Variants of a minibinder against a Crp/Fnr family regulator

The target was a Crp/Fnr family transcriptional regulator from Nitrobacteraceae.

Target sequence: MSAEVRNRLLRLLPHDELEHVLSLSEEVALAKRQVLHRYGVRMQHVYFVETGLVSVGAKVSSQKFIEVWLIGSEGLVGIPLALTTNARPMHRRTVLVAGAAYRLRVDRFQQALANLPTFRTVVHAYIASALVQTVQSGACNTSHQLQQRLGRWLLLARDALESDDIPLTHQVLAQLLGVRRAGVTDCLLQFRRAGLIEMMRGRLVVRDPVRLAQISCDCWRLIEREYERQILSLSAPNSEALGA

Starting binder sequence: MTRDEALRQLRRMIRHGYRPERMRKYLRVLEHSPDGSARARYVRYRARRMARQFDRYLRHHHH

A model of the two together, with the target as the first chain:
């Protein structure tokens, strides 16, 4: 029963803390298009993603949401609940790729943060990195060409899914990026002609992530670097000075 | 992946010049962090992933 968890934050916990968090959680399926948190509705659960992909969408008009952030096994869904007890999200969280997660009720999540010191510091490090990801994605979306934005998106999704296989259509990608489908298709065809991806019915496969990153903007590398920096900064040599 | 296995893989990647500055950073983390720390757990995970990527790189450049 004690199969290794896939969530990359939970994998950082010592055994006793991991067992405690799992005892407070239940494993649930994430169904494609399931809404985990609705705009303006109080959040009741936090999700530590095992597999699949969750999109965080910001409302830009009465009828339109644009993706501002992606969450897979590297993270958790519900970060405002680590900071406040009564969060009503300004952003919708929707499952893009089906999978599974460990789900905790808000009170259990806050109990774990209060009582489990490694869990608390790991969650806080993730939140710090998520802030950088959202800011950098916003800058990218306003400053870079569609080809660069799409490359960044594919590399982020690949990392979050821990898979070269990205089971999304051109239409879904266009909706997420807020552009016309024809524009996405044109960029993907250019990537395919360059040998960077393969295109299949209903999905894409990233074949050369190194070259894909090289022809994209630097935003993917900056996001990746900050996530790692936050994790590697845990247990700083002078941690006792912070505790006094 | 154990600490010793991770160290072996990191040293192997450094010898072959595969992202050596990053691999040296990881090596220093394992040498200066308790095995049970979040930093060490992260680096062991990263070493496993990077070793798989490096093995694919070697196969690709053998042909």
């Amino acid at each position: 029963m004690s199969a290794e968890v896939r969530n990359r934050l939970l994998r950082l916990l010592p055994h006793d803390e991991l067992e405690h968090v799992l005892s407070l959680s239940e494993e649930v399926a994430l169904a494609k298009r399931q809404v985990l948190h609705r705009y303006g509705v109080r959040m009741q659960h936090v999700y530590f993603v095992e597999t699949g992909l969750v999109s965080v969408g910001a409302k830009v008009s009465s009828q339109k949401f644009i993706e501002v952030w992606l969450i897979g096994s590297e993270g958790l869904v519900g970060i405002p609940l680590a900071l406040t007890t009564n969060a009503r999200p300004m952003h919708r969280r929707t499952v893009l790729v089906a999978g599974a997660a460990y789900r905790l009720r808000v009170d259990r999540f806050q109990q774990a943060l209060a009582n489990l010191p490694t869990f608390r510091t790991v969650v806080h490090a993730y939140i710090a990195s998520a802030l950088v990801q959202t800011v950098q994605s916003g800058a990218c979306n306003t400053s870079h060409q569609l080809q660069q934005r799409l490359g960044r998106w594919l590399l982020l999704a690949r990392d979050a899914l821990e898979s070269d296989d990205i089971p999304l259509t051109h239409q879904v990608l266009a909706q997420l990026l807020g552009v016309r489908r024809a524009g996405v298709t044109d960029c993907l065809l250019q990537f395919r002609r360059a040998g960077l991806i393969e295109m299949m019915r209903g999905r894409l496969v990233v074949r050369d992530p190194v070259r894909l990153a090289q022809i994209s903007c630097d935003c993917w590398r900056l996001i990746e670097r900050e996530y790692e920096r936050q994790i590697l900064s845990l247990s700083a040599p002078n941690s006792e000075a912070l505790g006094a | 992946m154990t600490r010793d296995e991770a160290l072996r893989q990191l040293r192997r990647m450094i010898r072959h010049g595969y992202r050596p500055e990053r691999m040296r950073k990881y090596l220093r983390v394992l040498e200066h962090s308790p095995d049970g720390s979040a930093r060490a757990r992260y680096v062991r995970y990263r070493a496993r992933r990077m070793a798989r990527q490096f093995d694919r790189y070697l196969r690709h450049h053998h042909h």

No experiment stands behind the structures or binding outcomes below; all are computed predictions.

Design 1. The short version for R49->V: likely better binding than the start. In binder helix 3, R49 had formed a salt bridge with target D159 but sat near the positive target R8. Valine instead rested against target E162, and the binder shifted, bringing its loop residue Y18 onto target R158 and V210 while giving up some contacts elsewhere. Relief of charge repulsion may have outweighed the lost bridge. This design became the running best.

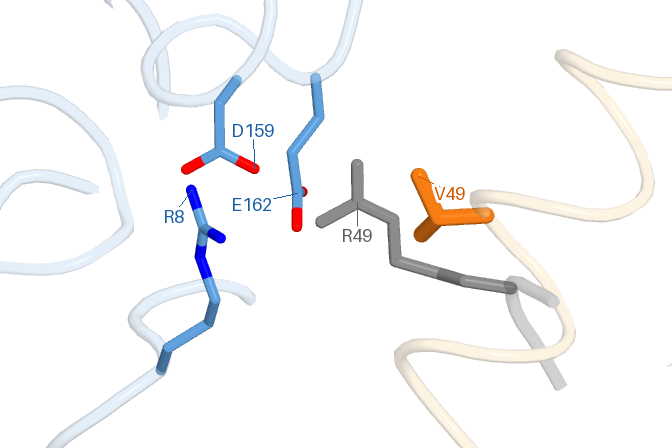
R49->V beside target R8, D159 and E162, with the old side chain gray, the new one orange and target residues blue. Dashes in these pictures mark polar contacts in a single prediction; the discussion ignores those that don't recur across predictions.

Design 2. With Y42->K in place, the binder was predicted to fall far below the running best. Y42, in binder helix 3, had nestled against target R8, L12, I231 and L232 and hydrogen-bonded to target E228. The variant could not be placed reliably, probably because a charged lysine suits this largely hydrophobic patch poorly. Y42 stayed.

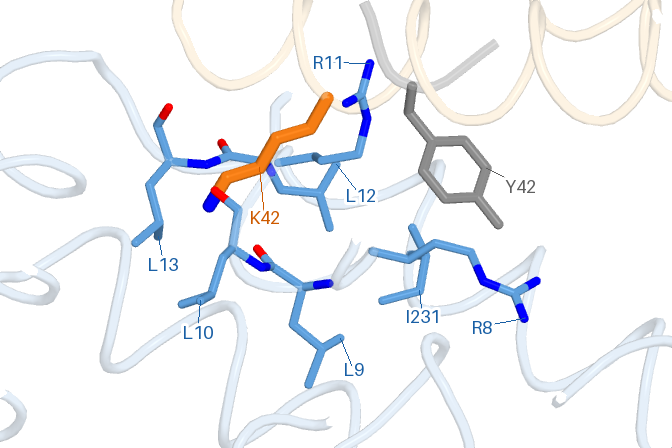
Y42->K laid onto the earlier design's pose, near target R8, L12 and I231.

Design 3. The sequence containing K25->Y bound about as tightly as the running best in the prediction. In binder helix 2, K25 had been near the like charge of target R225, whereas tyrosine lay against target E228 and L232. Meanwhile binder R19 came close to the positive target R158, which may have offset any gain. The edit was not kept.

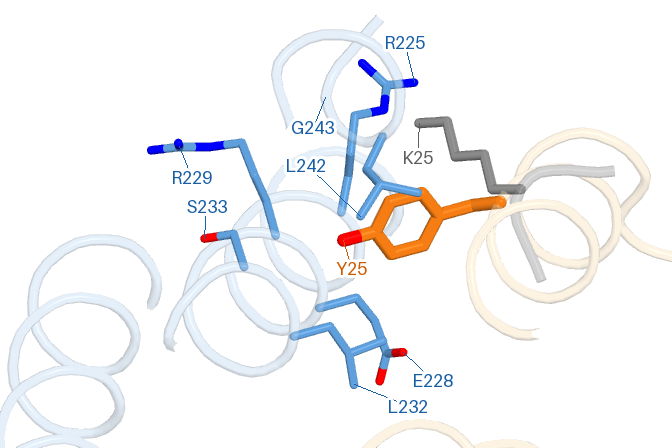
K25->Y with target R225, E228 and L232.

Design 4. The variant with R19->D and Q53->M was expected to bind more strongly than the running best. In a binder loop, R19 had contacted target W220 and paired with target E224; aspartate paired with target R221 instead. In binder helix 3, Q53 had only grazed the surface, while methionine settled against target E162 and S163. Binder E21 and R22 gained salt bridges to target R225 and D159, respectively, though binder R46 and R56 lost theirs to target D159 and D164. Charge matching, fuller packing or both could explain the gain. Both edits entered the running best.

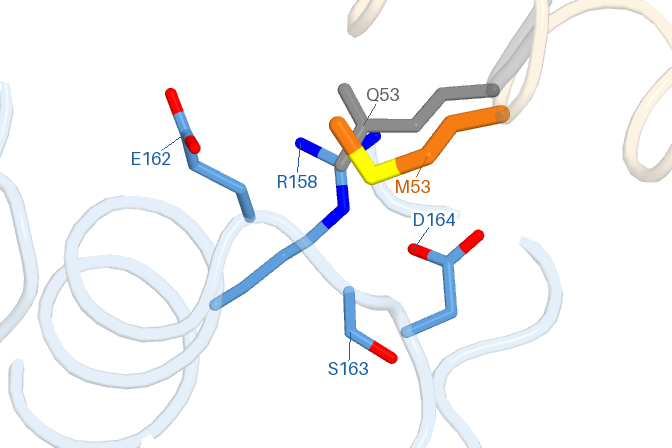
Q53->M with target R158, E162, S163 and D164.

Design 5. If M53->L was made, predicted binding was comparable to the running best. Leucine preserved methionine's contact with target S163 but not with target E162, suggesting that this position tolerated some variation in hydrophobic shape. The binder kept M53.

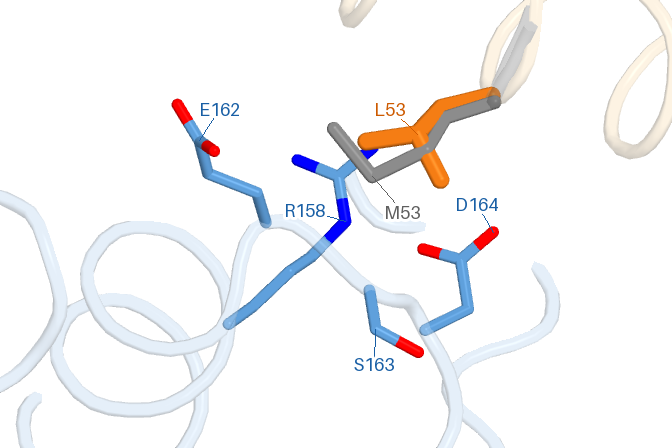
M53->L with target R158, E162, S163 and D164.

Design 6. The short version for Y42->E: far worse predicted binding than the running best. The ring that had covered target R8, L12, I231 and L232 was gone, and no dependable bound arrangement emerged. Since both charges had now fared badly at binder position 42, the likely need was for a large, mostly nonpolar side chain. The edit was dropped.

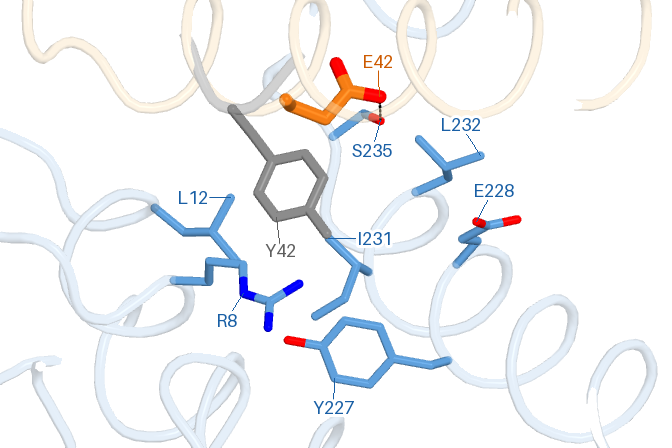
Y42->E among target R8, L12, E228, I231 and L232.

Design 7. With R24->E in place, the binder was predicted to match the running best. Neither side chain at this position in binder helix 2 made lasting contact with the target, which probably explains why even a charge reversal mattered so little. The edit was not carried forward.

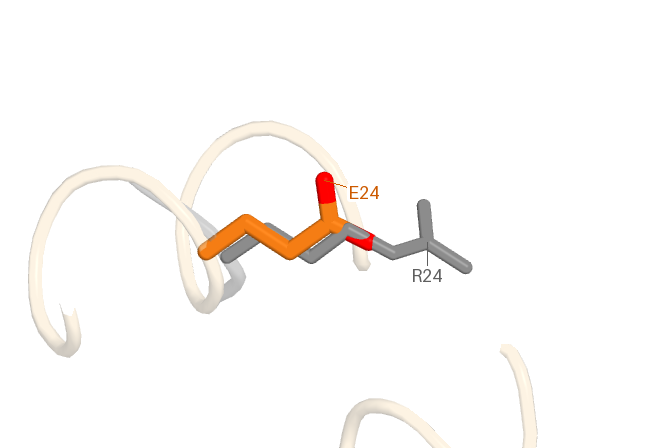
R24->E, with no target residue near enough to be drawn.

Design 8. The sequence containing R46->D was modelled as binding far more loosely than the running best. R46, in binder helix 3, had formed a salt bridge with target E162 and leaned on target R8 despite their shared charge. With aspartate, the binder's placement became uncertain. A short acid would presumably lose that reach and repel target E162, so an arginine near a like charge can still be worth having. R46 remained.

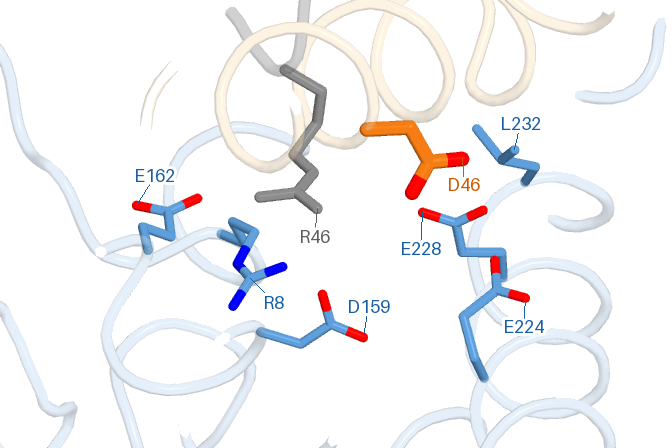
R46->D laid onto the earlier design's pose, with target R8, D159 and E162.

Design 9. The H32->F variant was expected to bind on par with the running best. In binder helix 2, neither histidine nor phenylalanine engaged the target consistently, so the added hydrophobic surface apparently had no partner. Binder Y45 lost its contact with target R8 at no evident cost. The edit was set aside.

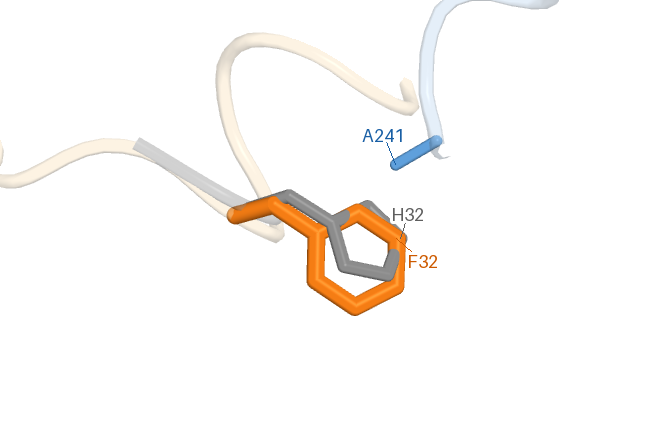
H32->F with target A241.

Design 10. If R41->L was made, computed binding was far poorer than for the running best. From binder helix 3, R41 had hydrogen-bonded to the backbone of target L13. Leucine's side chain is shorter and cannot donate such a bond, which may be why the variant found no convincing position on the target. R41 was retained.

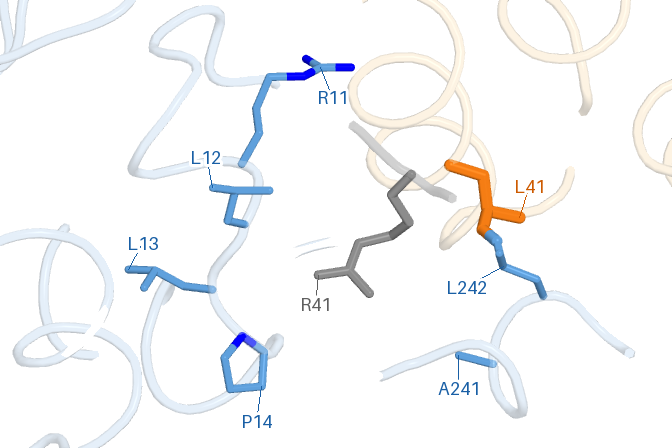
R41->L with target R11, L12, L13 and P14.

Design 11. The short version for H32->N: no predicted change from the running best. Like histidine and phenylalanine, asparagine had no stable target partner. Elsewhere, binder R39 gained a hydrogen bond to target S235 and binder Y45 parted from target R8. The edit was not adopted.

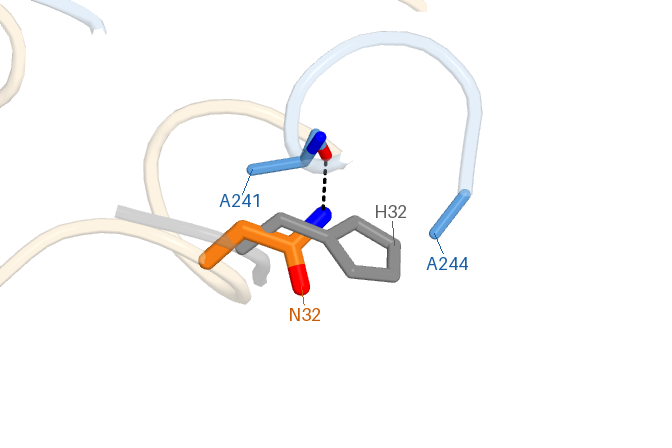
H32->N with target A241 and A244.

Design 12. With Y45->P in place, the binder was predicted to underperform the running best by a wide margin. Y45 had lain against target R8, R11 and E162 and hydrogen-bonded to that glutamate. The variant gave no trustworthy complex. Proline removes the aromatic ring and hydroxyl and could also distort binder helix 3; either effect might have been responsible. Y45 stayed.

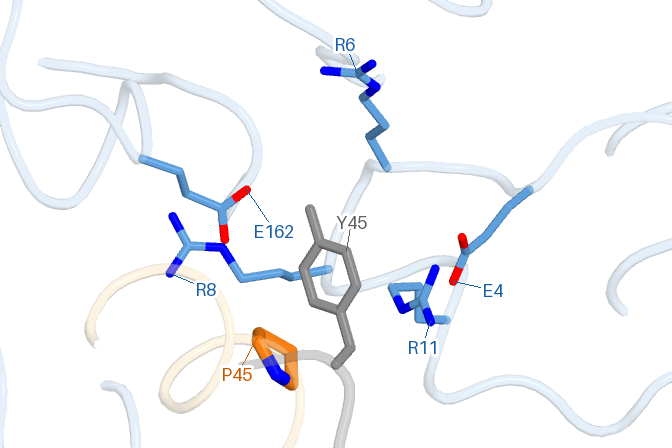
Y45->P laid onto the earlier design's pose, near target R8, R11 and E162.

Design 13. The sequence containing E21->S was computed to bind about as tightly as the running best. In binder helix 2, E21 had formed salt bridges with target R221 and R225. Serine hydrogen-bonded to the same arginines, suggesting that a negative charge was optional here. The binder kept E21.

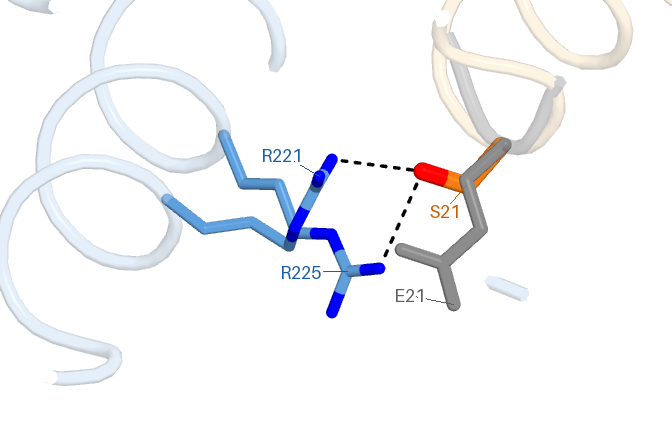
E21->S with target R221 and R225.

Design 14. The variant combining E21->S and H32->N was expected to bind on par with the running best. This time serine only brushed target R221 and R225, glutamate's former partners, and binder position 32 remained unengaged. Even the serine hydrogen bonds therefore seemed dispensable. Neither edit was kept.

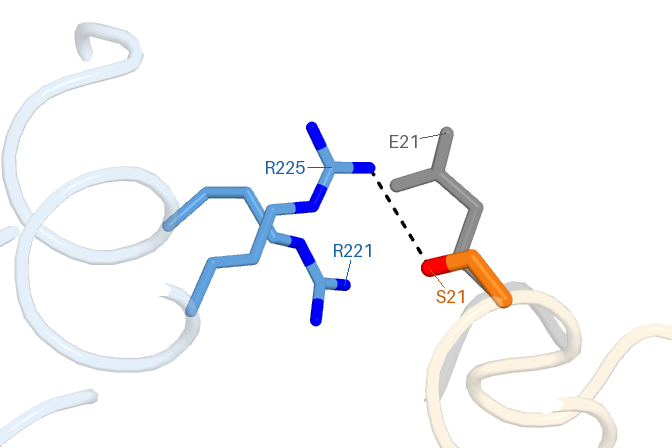
E21->S in the combined variant, with target R221 and R225.

Design 15. If R56->N and H60->Q were made, predicted binding was comparable to the running best. Both lay in binder helix 3. Position 56 had no persistent target contact before or after, and glutamine reproduced histidine's hydrogen bond and packing with target R207, which plausibly explains the tie. The running best was unchanged.

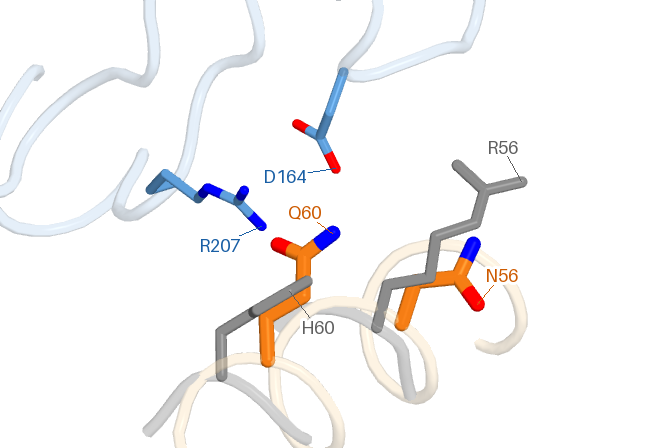
R56->N and H60->Q with target D164 and R207.

Design 16. The short version for M53->L with Y57->H: worse predicted binding than the running best. Leucine maintained methionine's contacts with target E162 and S163. Farther along binder helix 3, Y57 had rested on target D208, P209 and V210, whereas histidine merely skimmed target R207, D208 and P209. Because M53->L alone had been neutral, losing the tyrosine's packing was the likelier cause, though Y57->H was never tried alone. Both edits were dropped.

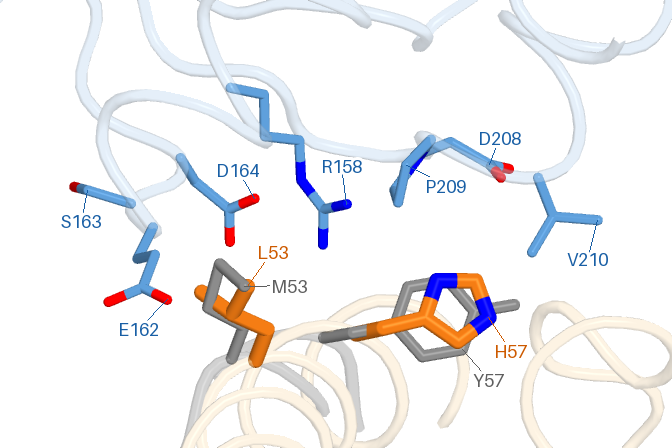
M53->L and Y57->H with target E162, S163, D208, P209 and V210.

Design 17. With R39->F in place, the binder was predicted to match the running best. In binder helix 3, arginine had touched target L232, while phenylalanine met target L12, L234 and S235. The new packing brought no clear benefit, and the contacts did not establish why. The edit was left out.

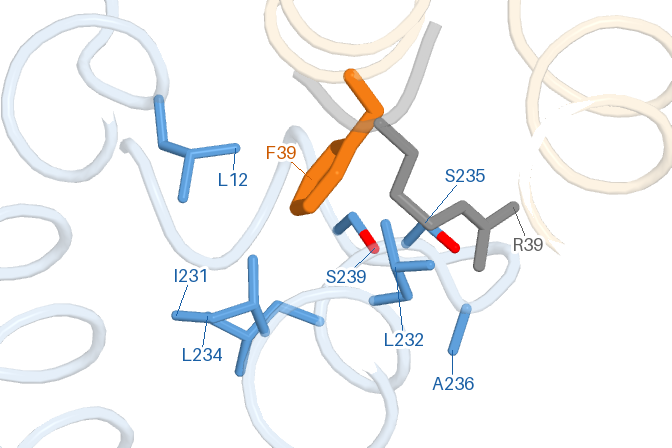
R39->F with target L12, L232, L234 and S235.

Design 18. The sequence containing K25->R was predicted to bind more tightly than the running best. Binder K25 had scarcely reached target E224, R225 and E228. Arginine formed salt bridges with both glutamates, although it also approached the positive target R221 and R225. Its longer reach and broad charged tip probably allowed pairing that lysine had missed here and that the uncharged tyrosine of design 3 could not offer. The edit was kept.

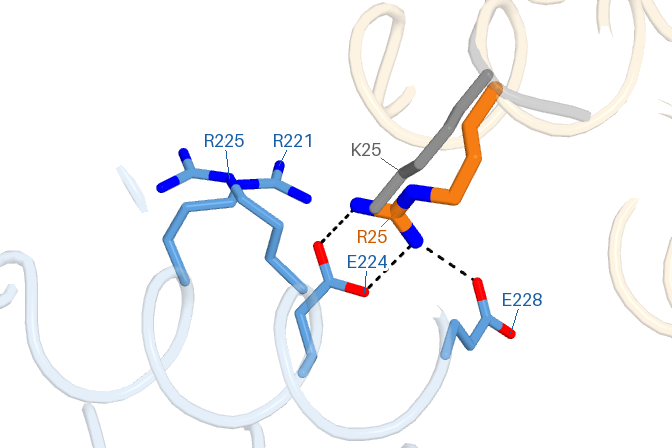
K25->R with target R221, E224, R225 and E228.

Design 18 was the best overall. It carried R19->D, K25->R, R49->V and Q53->M, ranked far above the start in predicted binding, and had a confidently modelled interface.

Final binder sequence: MTRDEALRQLRRMIRHGYDPERMRRYLRVLEHSPDGSARARYVRYRARVMARMFDRYLRHHHH

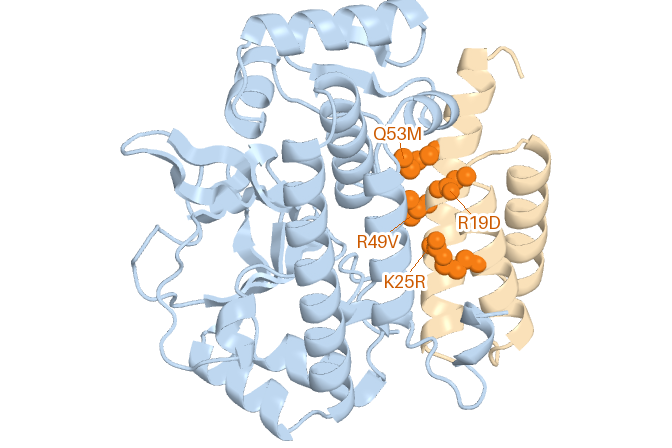
The whole final complex, with the target pale blue, the binder pale orange and side chains that differ from the start as orange spheres.

The predictions favored a binder anchored through helix 3. They preferred tyrosine at binder position 42 for the hydrophobic patch of target L12, I231 and L232, at position 45 for target R11 and E162, and probably at position 57 for target D208 to V210. They also favored binder arginines at 41, reaching the backbone of target L13, and at 46, pairing with target E162.

Around that core, binder position 49 did better with a small nonpolar valine than with arginine, and position 25 did best with an arginine spanning target E224 and E228. Binder D19, facing target R221, and M53, against target E162 and S163, were favored as a pair, with leucine an acceptable substitute at 53. Binder positions 21, 24, 32, 39, 56 and 60 tolerated the edits tried without benefiting.

In the binder, the predictions argued against a charge of either sign at 42, leucine at 41, proline at 45, an acid at 46 and, less severely and less certainly, histidine at 57.